# Substitutions in a minibinder against 2-oxoacid ferredoxin oxidoreductase subunit alpha

The target was the alpha subunit of a bacterial 2-oxoacid ferredoxin oxidoreductase, possibly just one domain of it.

Target sequence: MEHNEEGKPSESASNRQQQMEKRMRKIEQLLIESPVEANLQHEDADILYIGFISTKGAIQEGSNRLNQQGIKVNTIQIRQLHPFPTSVIQDAVNKAKKVVVVEHNYQGQLASIIKMNVNIHDKIENYTKYDGTPFLPHEIEEKGKIIATEIKEMV

Starting binder, 81 residues: SELERIVLNLRDLFRSENFADAEELREFAQMALGAVLKKYPNFFSRSQIRELRHSADNVKSEEDGMAFFALLYAIVARNSQ

In silico complex, binder last:
């Protein structure tokens, strides 16, 4: 932990340590052989959220909140893109009305890779942030509520 | 190989992260190298480890970080033949 000049931890030093620890956990999880972590409790989901490692916490908590509200949400967290986990993602896409790819400033490359490997990409959309802040659970929750309303209005 | 795929996935994680400054970029490269060396302690020669540590320690930009992962991949591919 880094200290300021008065010997007390600064908010900046504490934030840097937290970010370093989160990144180390992401690196260690990436060394695990399993290519995905999935929560696929619904055979007919309203929403499938797909993320890559760094969005896991926001997606899991936001999706839990949506499920508690009666919106059927499945999630996939991809750990390995090489080789791409095509069959598990294709199956999950087939079971969902809408697919939302959540990625930070990866320039939409995750959504592009998915579209190259998954046949039903007309229901896939991208959800990104450009301001450098991590996704928060309430942002995932609010996006899901908007999508759920759109799904109801299509019928 | 498995390690080649791991290096590509670590590179992609690097590209996906938001770093506040050059120090965080460098720290990521150093942590990624440390984790690979820990899991594969006999895969790399001493000279290869020294070269990789030098590259990671000198990351000051995203371009430097990508160069580090390219070097790591090249060494892994060479050793996997």
């Amino acid at each position: 932990m880094e200290h300021n000049e008065e010997g007390k931890p600064s908010e900046s030093a504490s934030n840097r340590q937290q970010q370093m620890e989160k990144r180390m956990r992401k690196i260690e999880q990436l060394l695990i052989e399993s290519p995905v972590e999935a929560n696929l409790q619904h055979e007919d989901a309203d929403i499938l959220y797909i993320g890559f490692i760094s969005t896991k916490g926001a997606i899991q908590e936001g999706s839990n909140r949506l499920n508690q509200q009666g919106i059927k949400v499945n999630t996939i967290q991809i750990r390995q893109l090489h080789p791409f986990p095509t069959s598990v993602i294709q199956d999950a896409v087939n079971k969902a009305k809408k697919v939302v790819v959540v990625e930070h400033n990866y320039q939409g490359q995750l959504a592009s890779i998915i579209k190259m490997n998954v046949n039903i990409h007309d229901k896939i959309e991208n959800y990104t942030k450009y301001d450098g802040t991590p996704f928060l659970p309430h942002e995932i929750e609010e996006k899901g509520k908007i999508i759920a309303t759109e799904i109801k209005e299509m019928v | 190989s498995e390690l080649e795929r791991i290096v590509l996935n670590l590179r992609d994680l690097f590209r996906s992260e938001n770093f506040a400054d050059a120090e965080e970029l460098r720290e990521f490269a150093q942590m990624a190298l440390g984790a690979v060396l820990k899991k594969y302690p006999n895969f790399f020669s001493r000279s290869q480890i020294r070269e990789l540590r030098h590259s990671a320690d000198n990351v000051k930009s995203e371009e430097d970080g990508m160069a580090f992962f390219a070097l790591l991949y090249a060494i892994v591919a060479r050793n996997s033949q």

The site included a helical stretch of the target with basic residues (R16, R23, K26) and hydrophobic ones (M20, M24, I27, L30, L31). Beside it lay target F52 and the loops around I53, H82 and H104. The binder met this surface with its first two helices and the loop between them.

All structures and binding outcomes here were computed, not measured. Each mutant was made from the incumbent, the best design so far, and compared with it. Substitutions always refer to the binder.

## Mutant 1: E17→R

Binder loop residue E17 formed salt bridges with target R23 and K26. Relative to the incumbent, E17→R was predicted to strongly disfavor complex formation. No reliable pose emerged, plausibly because arginine brought a positive charge up against two others.

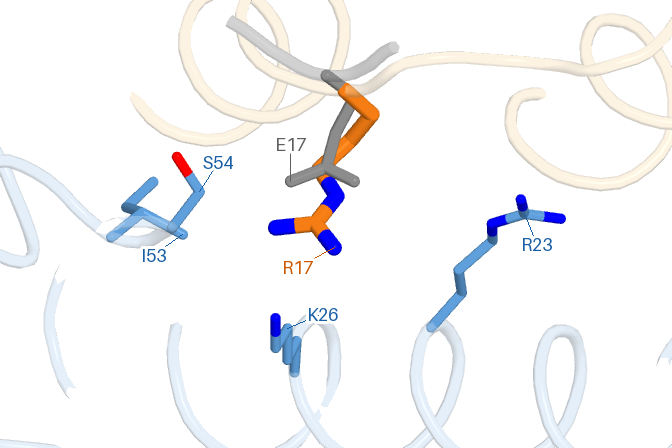
E17→R, with the old side chain gray, the new one orange, and target R23, K26, I53 and S54 blue. In every panel, a dashed line is a polar contact in that particular model; some don't hold up in repeat predictions, and the text doesn't count them.

## Mutant 2: R11→K

R11, in helix 1, only grazed target H82. The bottom line on R11→K was essentially unchanged predicted binding, and the incumbent stayed. Lysine found no lasting partner, suggesting a peripheral position. Elsewhere, binder E24 settled against target R16, and binder N18 lost its hydrogen bond to target H104.

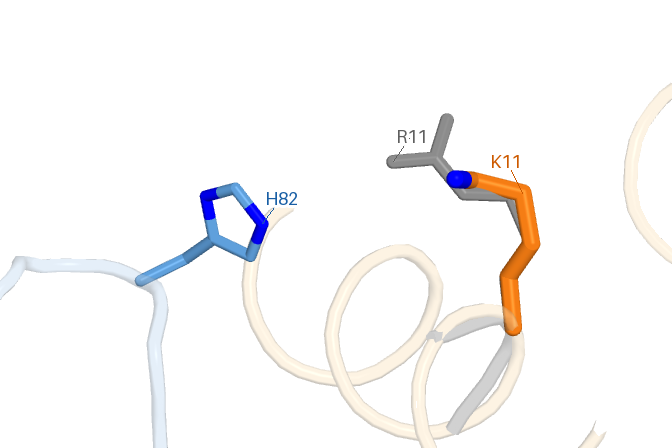
R11→K beside target H82.

## Mutant 3: L10→V, L13→I, R15→D and F28→W

In helix 1, L10 and L13 both lay against target I27 and L30, with L13 also reaching target K26 and I53. Binder R15 touched target Y106 and hydrogen-bonded to Q109, while F28 in helix 2 covered target R23 and I27.

Introduced together, the substitutions were a large setback for predicted binding, and the binder could not be placed with confidence. The β-branched residues may have fitted the helix poorly, or the charge reversal may have hurt, but the effects could not be separated.

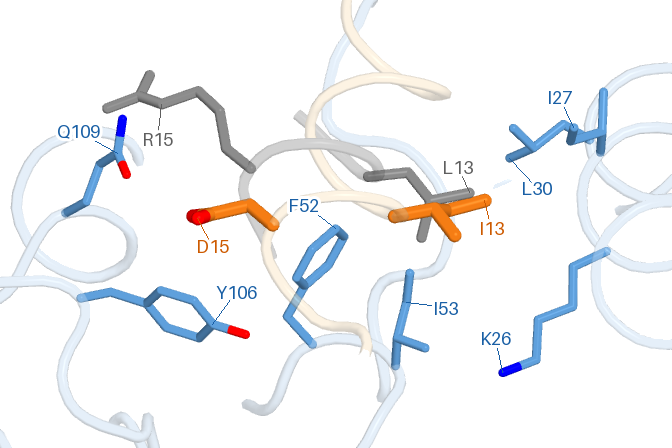
L13→I and R15→D with target K26, I27, L30, F52, I53, Y106 and Q109.

## Mutant 4: E27→W

E27, in helix 2, had only marginal contact with target R16. The E27→W mutant was predicted to bind less strongly than the incumbent. Its pose was uncertain. Losing an acid near the basic target helix may have mattered, though so faint a contact explained little.

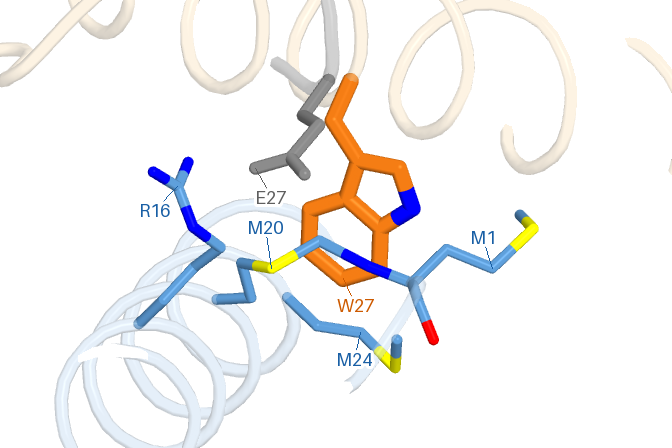
E27→W with target M1, R16, M20 and M24.

## Mutant 5: E2→K, L13→M, E23→D and E24→S

In helix 1, E2 had no regular partner, and L13 sat among target K26, I27, L30 and I53. In helix 2, E23 and E24 formed salt bridges to target R16, and E24 also to target R23. For this set, the computed binding verdict was unfavorable. No dependable pose remained to show whether weakened charge pairing or altered packing was responsible.

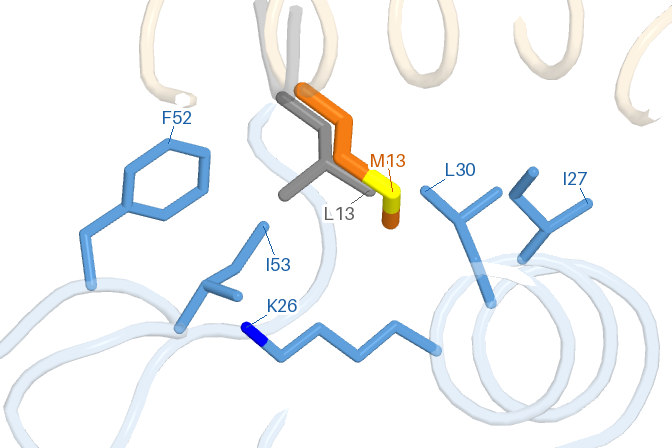
L13→M among target K26, I27, L30, F52 and I53.

## Mutant 6: E17→M

This substitution removed the loop glutamate that paired with target R23 and K26. Relative to the incumbent, E17→M seemed to disfavor complex formation in the prediction, and it left the pose unresolved. Since an uncharged replacement also hurt, the carboxylate itself probably contributed.

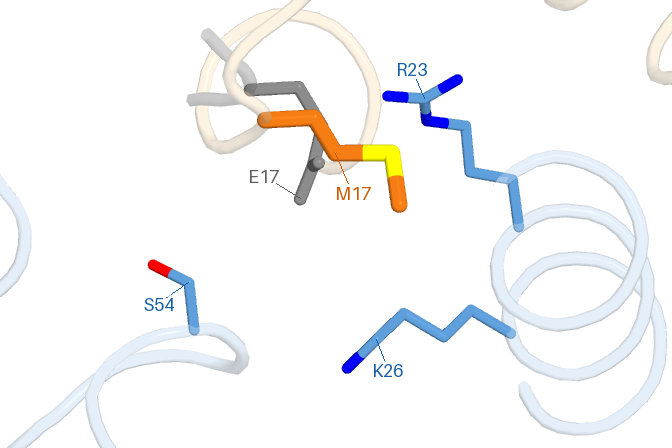
E17→M with target R23, K26 and S54.

## Mutant 7: N18→D

Loop residue N18 hydrogen-bonded to target H104 and N105 and, through its backbone, to target R23. The bottom line on N18→D was that predicted binding was about the same, so it was not kept. Aspartate retained only the backbone bond, which suggested that the other bonds added little.

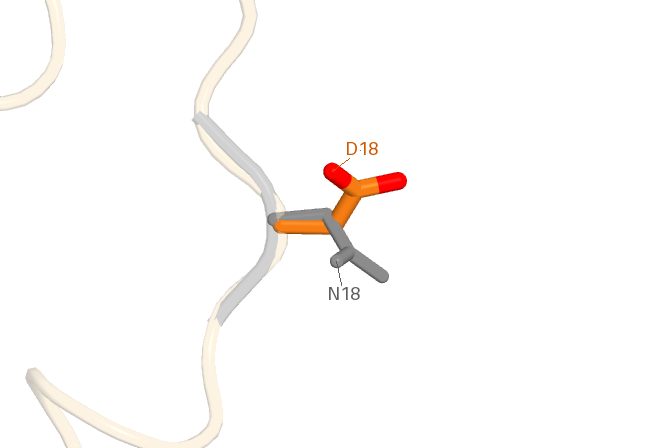
N18→D, with the old binder laid onto the new pose and no target residue close enough to draw.

## Mutant 8: F19→N

F19, in the same loop, rested against target R23. Introduced into this binder, F19→N was a setback for modelled binding. No trustworthy pose was found. A small amide probably could not replace the broad surface that an aromatic ring offers an arginine.

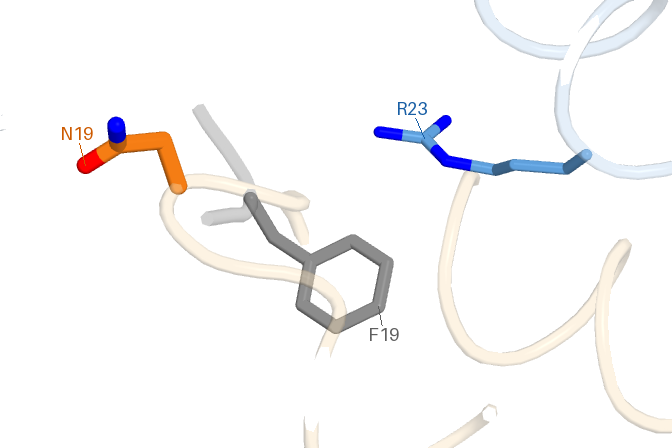
F19→N beside target R23.

## Mutant 9: D12→E

D12, in helix 1, contacted target F52 and L81 and hydrogen-bonded to H82. The D12→E mutant was predicted to bind more strongly than the incumbent, and replaced it.

Glutamate stayed against target F52 and L81 but lacked the H82 bond, and binder N18 lost its bond to target H104. The extra methylene may have improved the fit to the hydrophobic pair, although no new contact accounted for the gain.

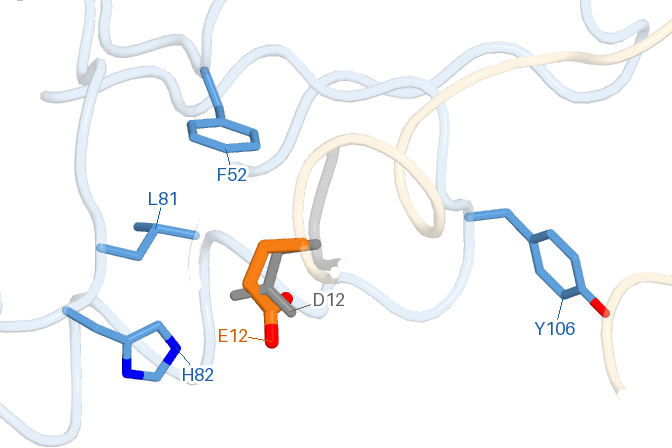
D12→E with target F52, L81, H82 and Y106.

## Mutant 10: R5→F

R5, early in helix 1, leaned on target H82 and P83. For R5→F, the predicted binding verdict was unfavorable.

The binder shifted, and phenylalanine merely brushed target S34, V36 and V88. Binder E2 gained a salt bridge to target R79, and binder E17 and E24 added packing. However, binder L8 left target H82, and binder N9 lost target Q80 and the L81 backbone. Those losses probably outweighed the gains.

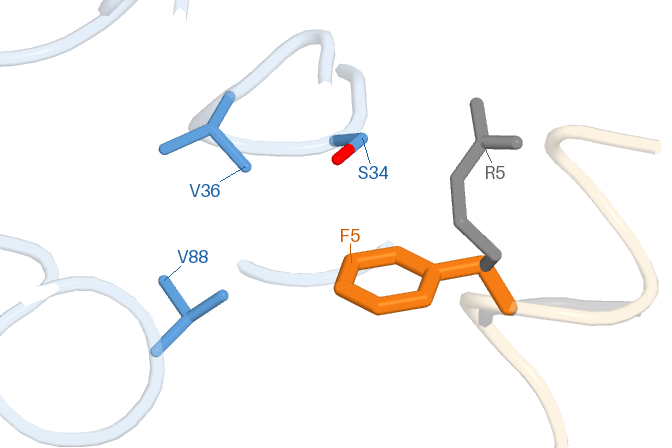
R5→F with target S34, V36 and V88, the old binder laid onto the new pose.

## Mutant 11: N18→I

In the current incumbent, loop residue N18 touched target G132 and hydrogen-bonded to its backbone. Relative to that design, N18→I was predicted to favor complex formation, and it was carried forward.

Isoleucine nestled against target H104, G132, T133 and P134, while its backbone bonded to target R23. Given the neutral result for aspartate, this patch seemed to reward nonpolar coverage more than side-chain hydrogen bonds.

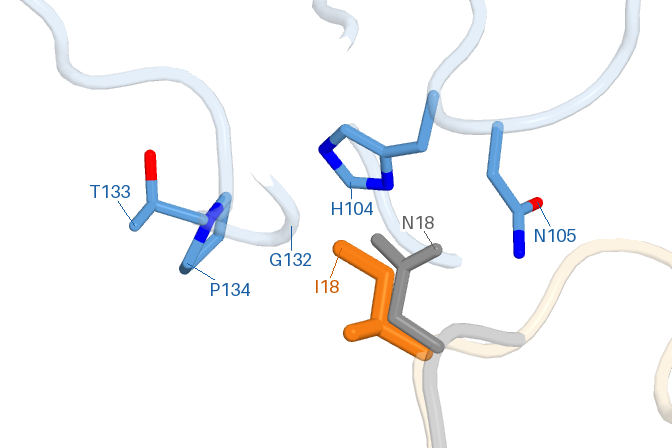
N18→I with target H104, N105, G132, T133 and P134.

## Mutant 12: L8→M

L8, in helix 1, lay against target H82. The bottom line on L8→M was poorer predicted binding. Methionine touched the same residue, so the contacts gave no explanation. Its more flexible chain may have cost more to hold in place.

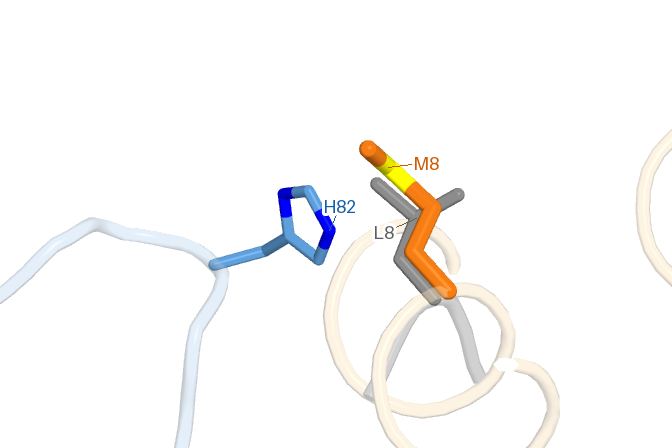
L8→M beside target H82.

## Mutant 13: E17→A, I18→L, E23→D and F28→L

In the loop, E17 paired with target R23 and K26 and hydrogen-bonded to S54, while I18 covered target H104 and G132 through P134. In helix 2, E23 skimmed target R16, and F28 met target R23 and I27.

Introduced together, these substitutions were a large setback for computed binding and gave no credible pose. Earlier results made the loss of E17 a likely contributor, but this mutant did not isolate it.

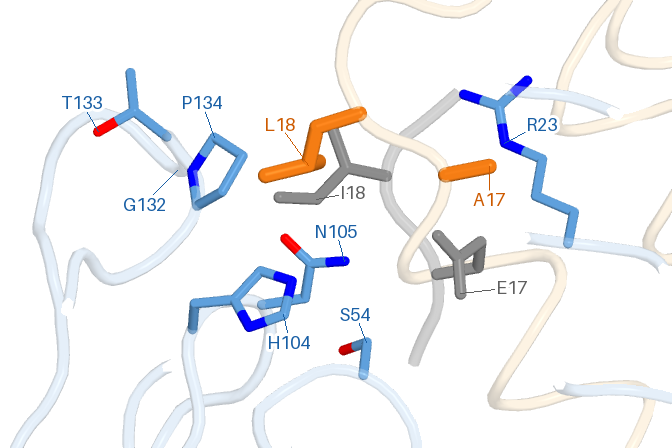
I18→L and E17→A with target R23, S54, H104, N105 and G132 through P134.

## Mutant 14: N9→E

N9, in helix 1, touched target L30, Q80 and H82 and hydrogen-bonded to the backbone of L81 and H82. The N9→E mutant was predicted to bind less strongly than the incumbent.

In a shifted pose, glutamate kept only target L30, and binder R5 and R5's neighbor on the helix face, L8, came away from the target's H82 loop. An amide can donate hydrogen bonds to a backbone whereas a carboxylate cannot, which may explain the lost anchor.

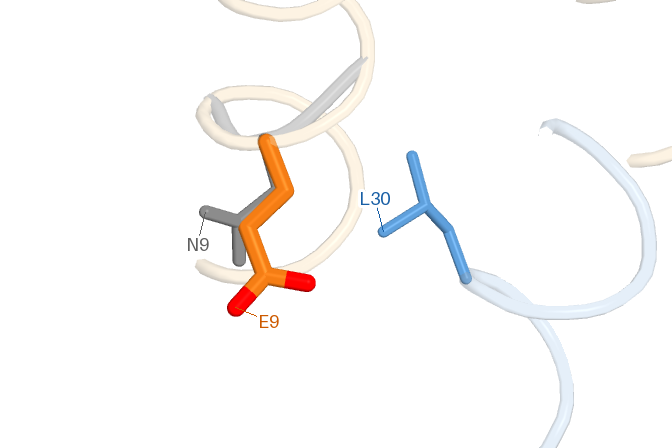
N9→E with target L30, the old binder laid onto the new pose.

## Mutant 15: F28→W

F28, in helix 2, covered target R23 and I27. For F28→W alone, the predicted binding verdict was neutral, and phenylalanine stayed. Tryptophan kept both partners, though binder E17 lost its salt bridge to target R23. The larger ring apparently fitted without net benefit.

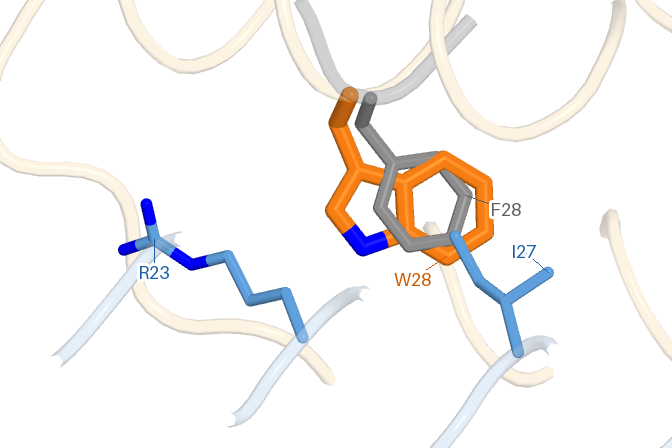
F28→W with target R23 and I27.

## Mutant 16: R5→P

R5 still contacted target H82 and P83 from helix 1. Relative to the incumbent, R5→P was computed to favor complex formation, and it was kept. Proline touched only target H82, so added contact was not the reason. Proline is often tolerated in a helix's first turn, and its compact ring may have suited a spot where bulky phenylalanine had displaced the binder.

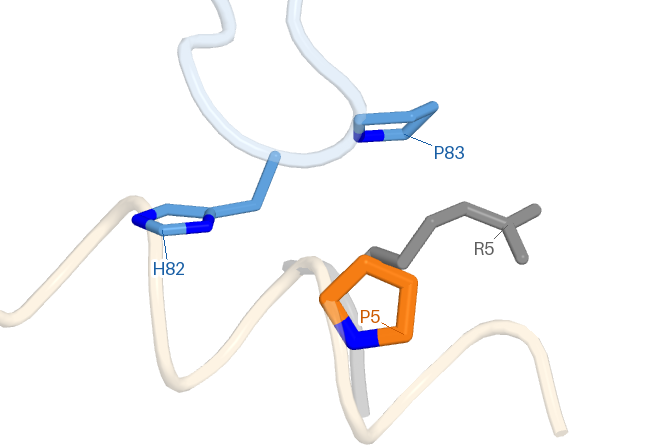
R5→P with target H82 and P83.

## Mutant 17: L25→I

L25, in helix 2, made no consistent contact with the target. The bottom line on L25→I was poorer modelled binding. Isoleucine made none either, so any cause was probably indirect, perhaps through the binder's own packing.

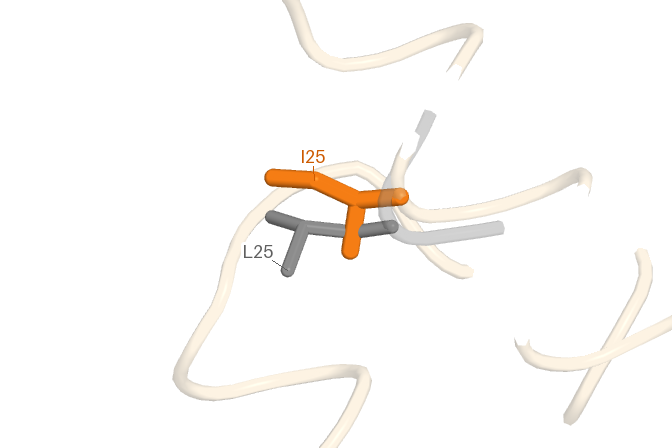
L25→I, with no target residue close enough to draw.

## Mutant 18: I6→L, R15→K, L25→I and F43→S

In helix 1, I6 touched target L31 and R15 hydrogen-bonded to target Q109. Neither L25 in helix 2 nor F43 in a loop engaged the target steadily. Introduced together, the substitutions were an improvement for predicted binding, and all four were carried forward.

Binder L6 still met target L31, binder K15 only grazed target N105 and Q109, and positions 25 and 43 remained without stable partners. Binder P5, S16 and F28 lost contact with target H82, F52 and R23, respectively. These contacts did not explain the gain, and no single substitution could be credited. L25→I had hurt alone, so its cost was apparently offset or depended on context.

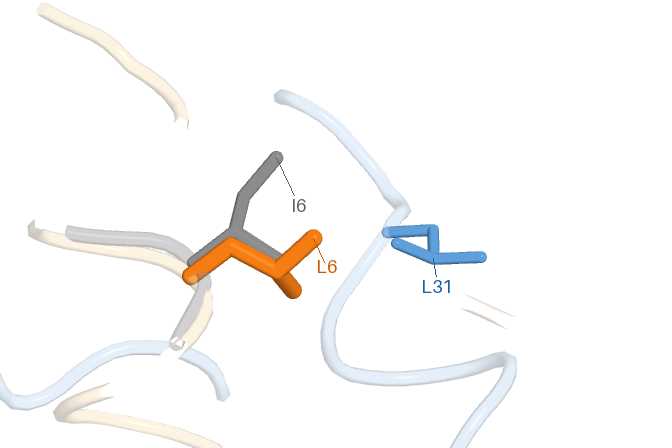
I6→L beside target L31.

## Mutant 19: L10→M

L10, in helix 1, sat against target I27 and L30. The L10→M mutant was predicted to bind about as strongly as the incumbent, which stayed. Methionine kept only target L30, a residue that binder L6 gained and binder N9 lost. Binder E12 added a hydrogen bond to target H82. These small exchanges seemed to cancel.

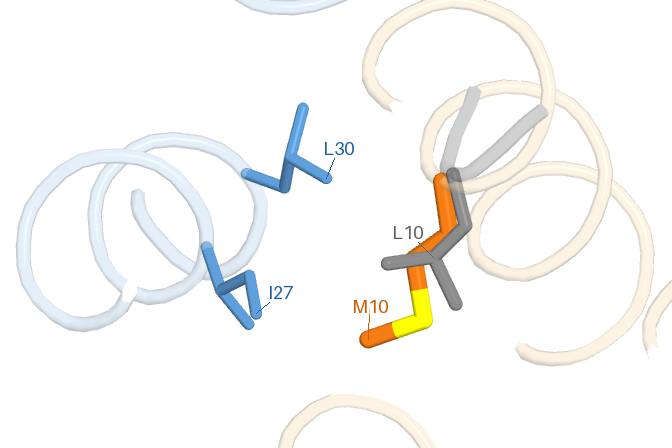
L10→M with target I27 and L30.

## The best design and what the predictions favored

Mutant 18 was the best overall, carrying R5→P, I6→L, D12→E, R15→K, N18→I, L25→I and F43→S. Its predicted binding was far better than the starting binder's, and its interface was modelled with confidence.

Final sequence: SELEPLVLNLRELFKSEIFADAEEIREFAQMALGAVLKKYPNSFSRSQIRELRHSADNVKSEEDGMAFFALLYAIVARNSQ

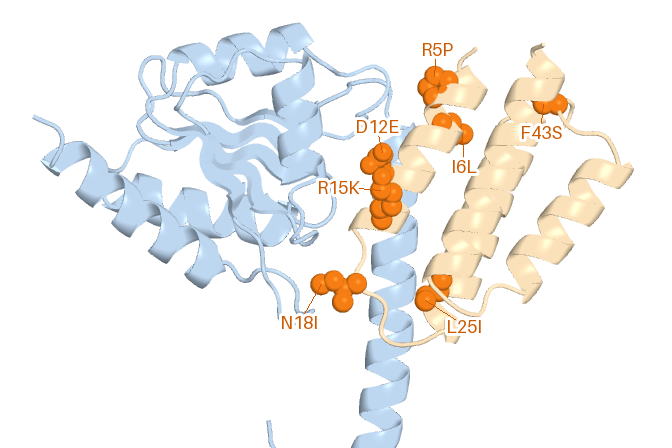
The final complex, with the target pale blue, the binder pale orange, and side chains that differ from the start as orange spheres.

The predictions favored a binder with a hydrophobic face along the target helix. Leucines at 6, 10 and 13 together covered target I27, L30 and L31, an aromatic ring at 28 met target I27, and the untested M31 met target M20 and M24. Near target F52, L81 and H82, the preferred binder residues were leucine at 8, asparagine at 9 for its bonds to the target backbone, and glutamate at 12, with proline at 5 preceding them.

The target's basic patch called for glutamate at binder 17, facing target R23 and K26. Binder E24 also paired with target R23, and the ring of binder F19 lay against it. At 18, isoleucine was preferred for the target surface formed by H104 and G132 through P134.

The predictions argued against a basic or uncharged residue at 17, glutamate at 9, a small amide at 19, phenylalanine at 5, methionine at 8 and tryptophan at 27. Overall, they favored keeping the charge pairs and backbone hydrogen bonds while fitting nonpolar surface around them.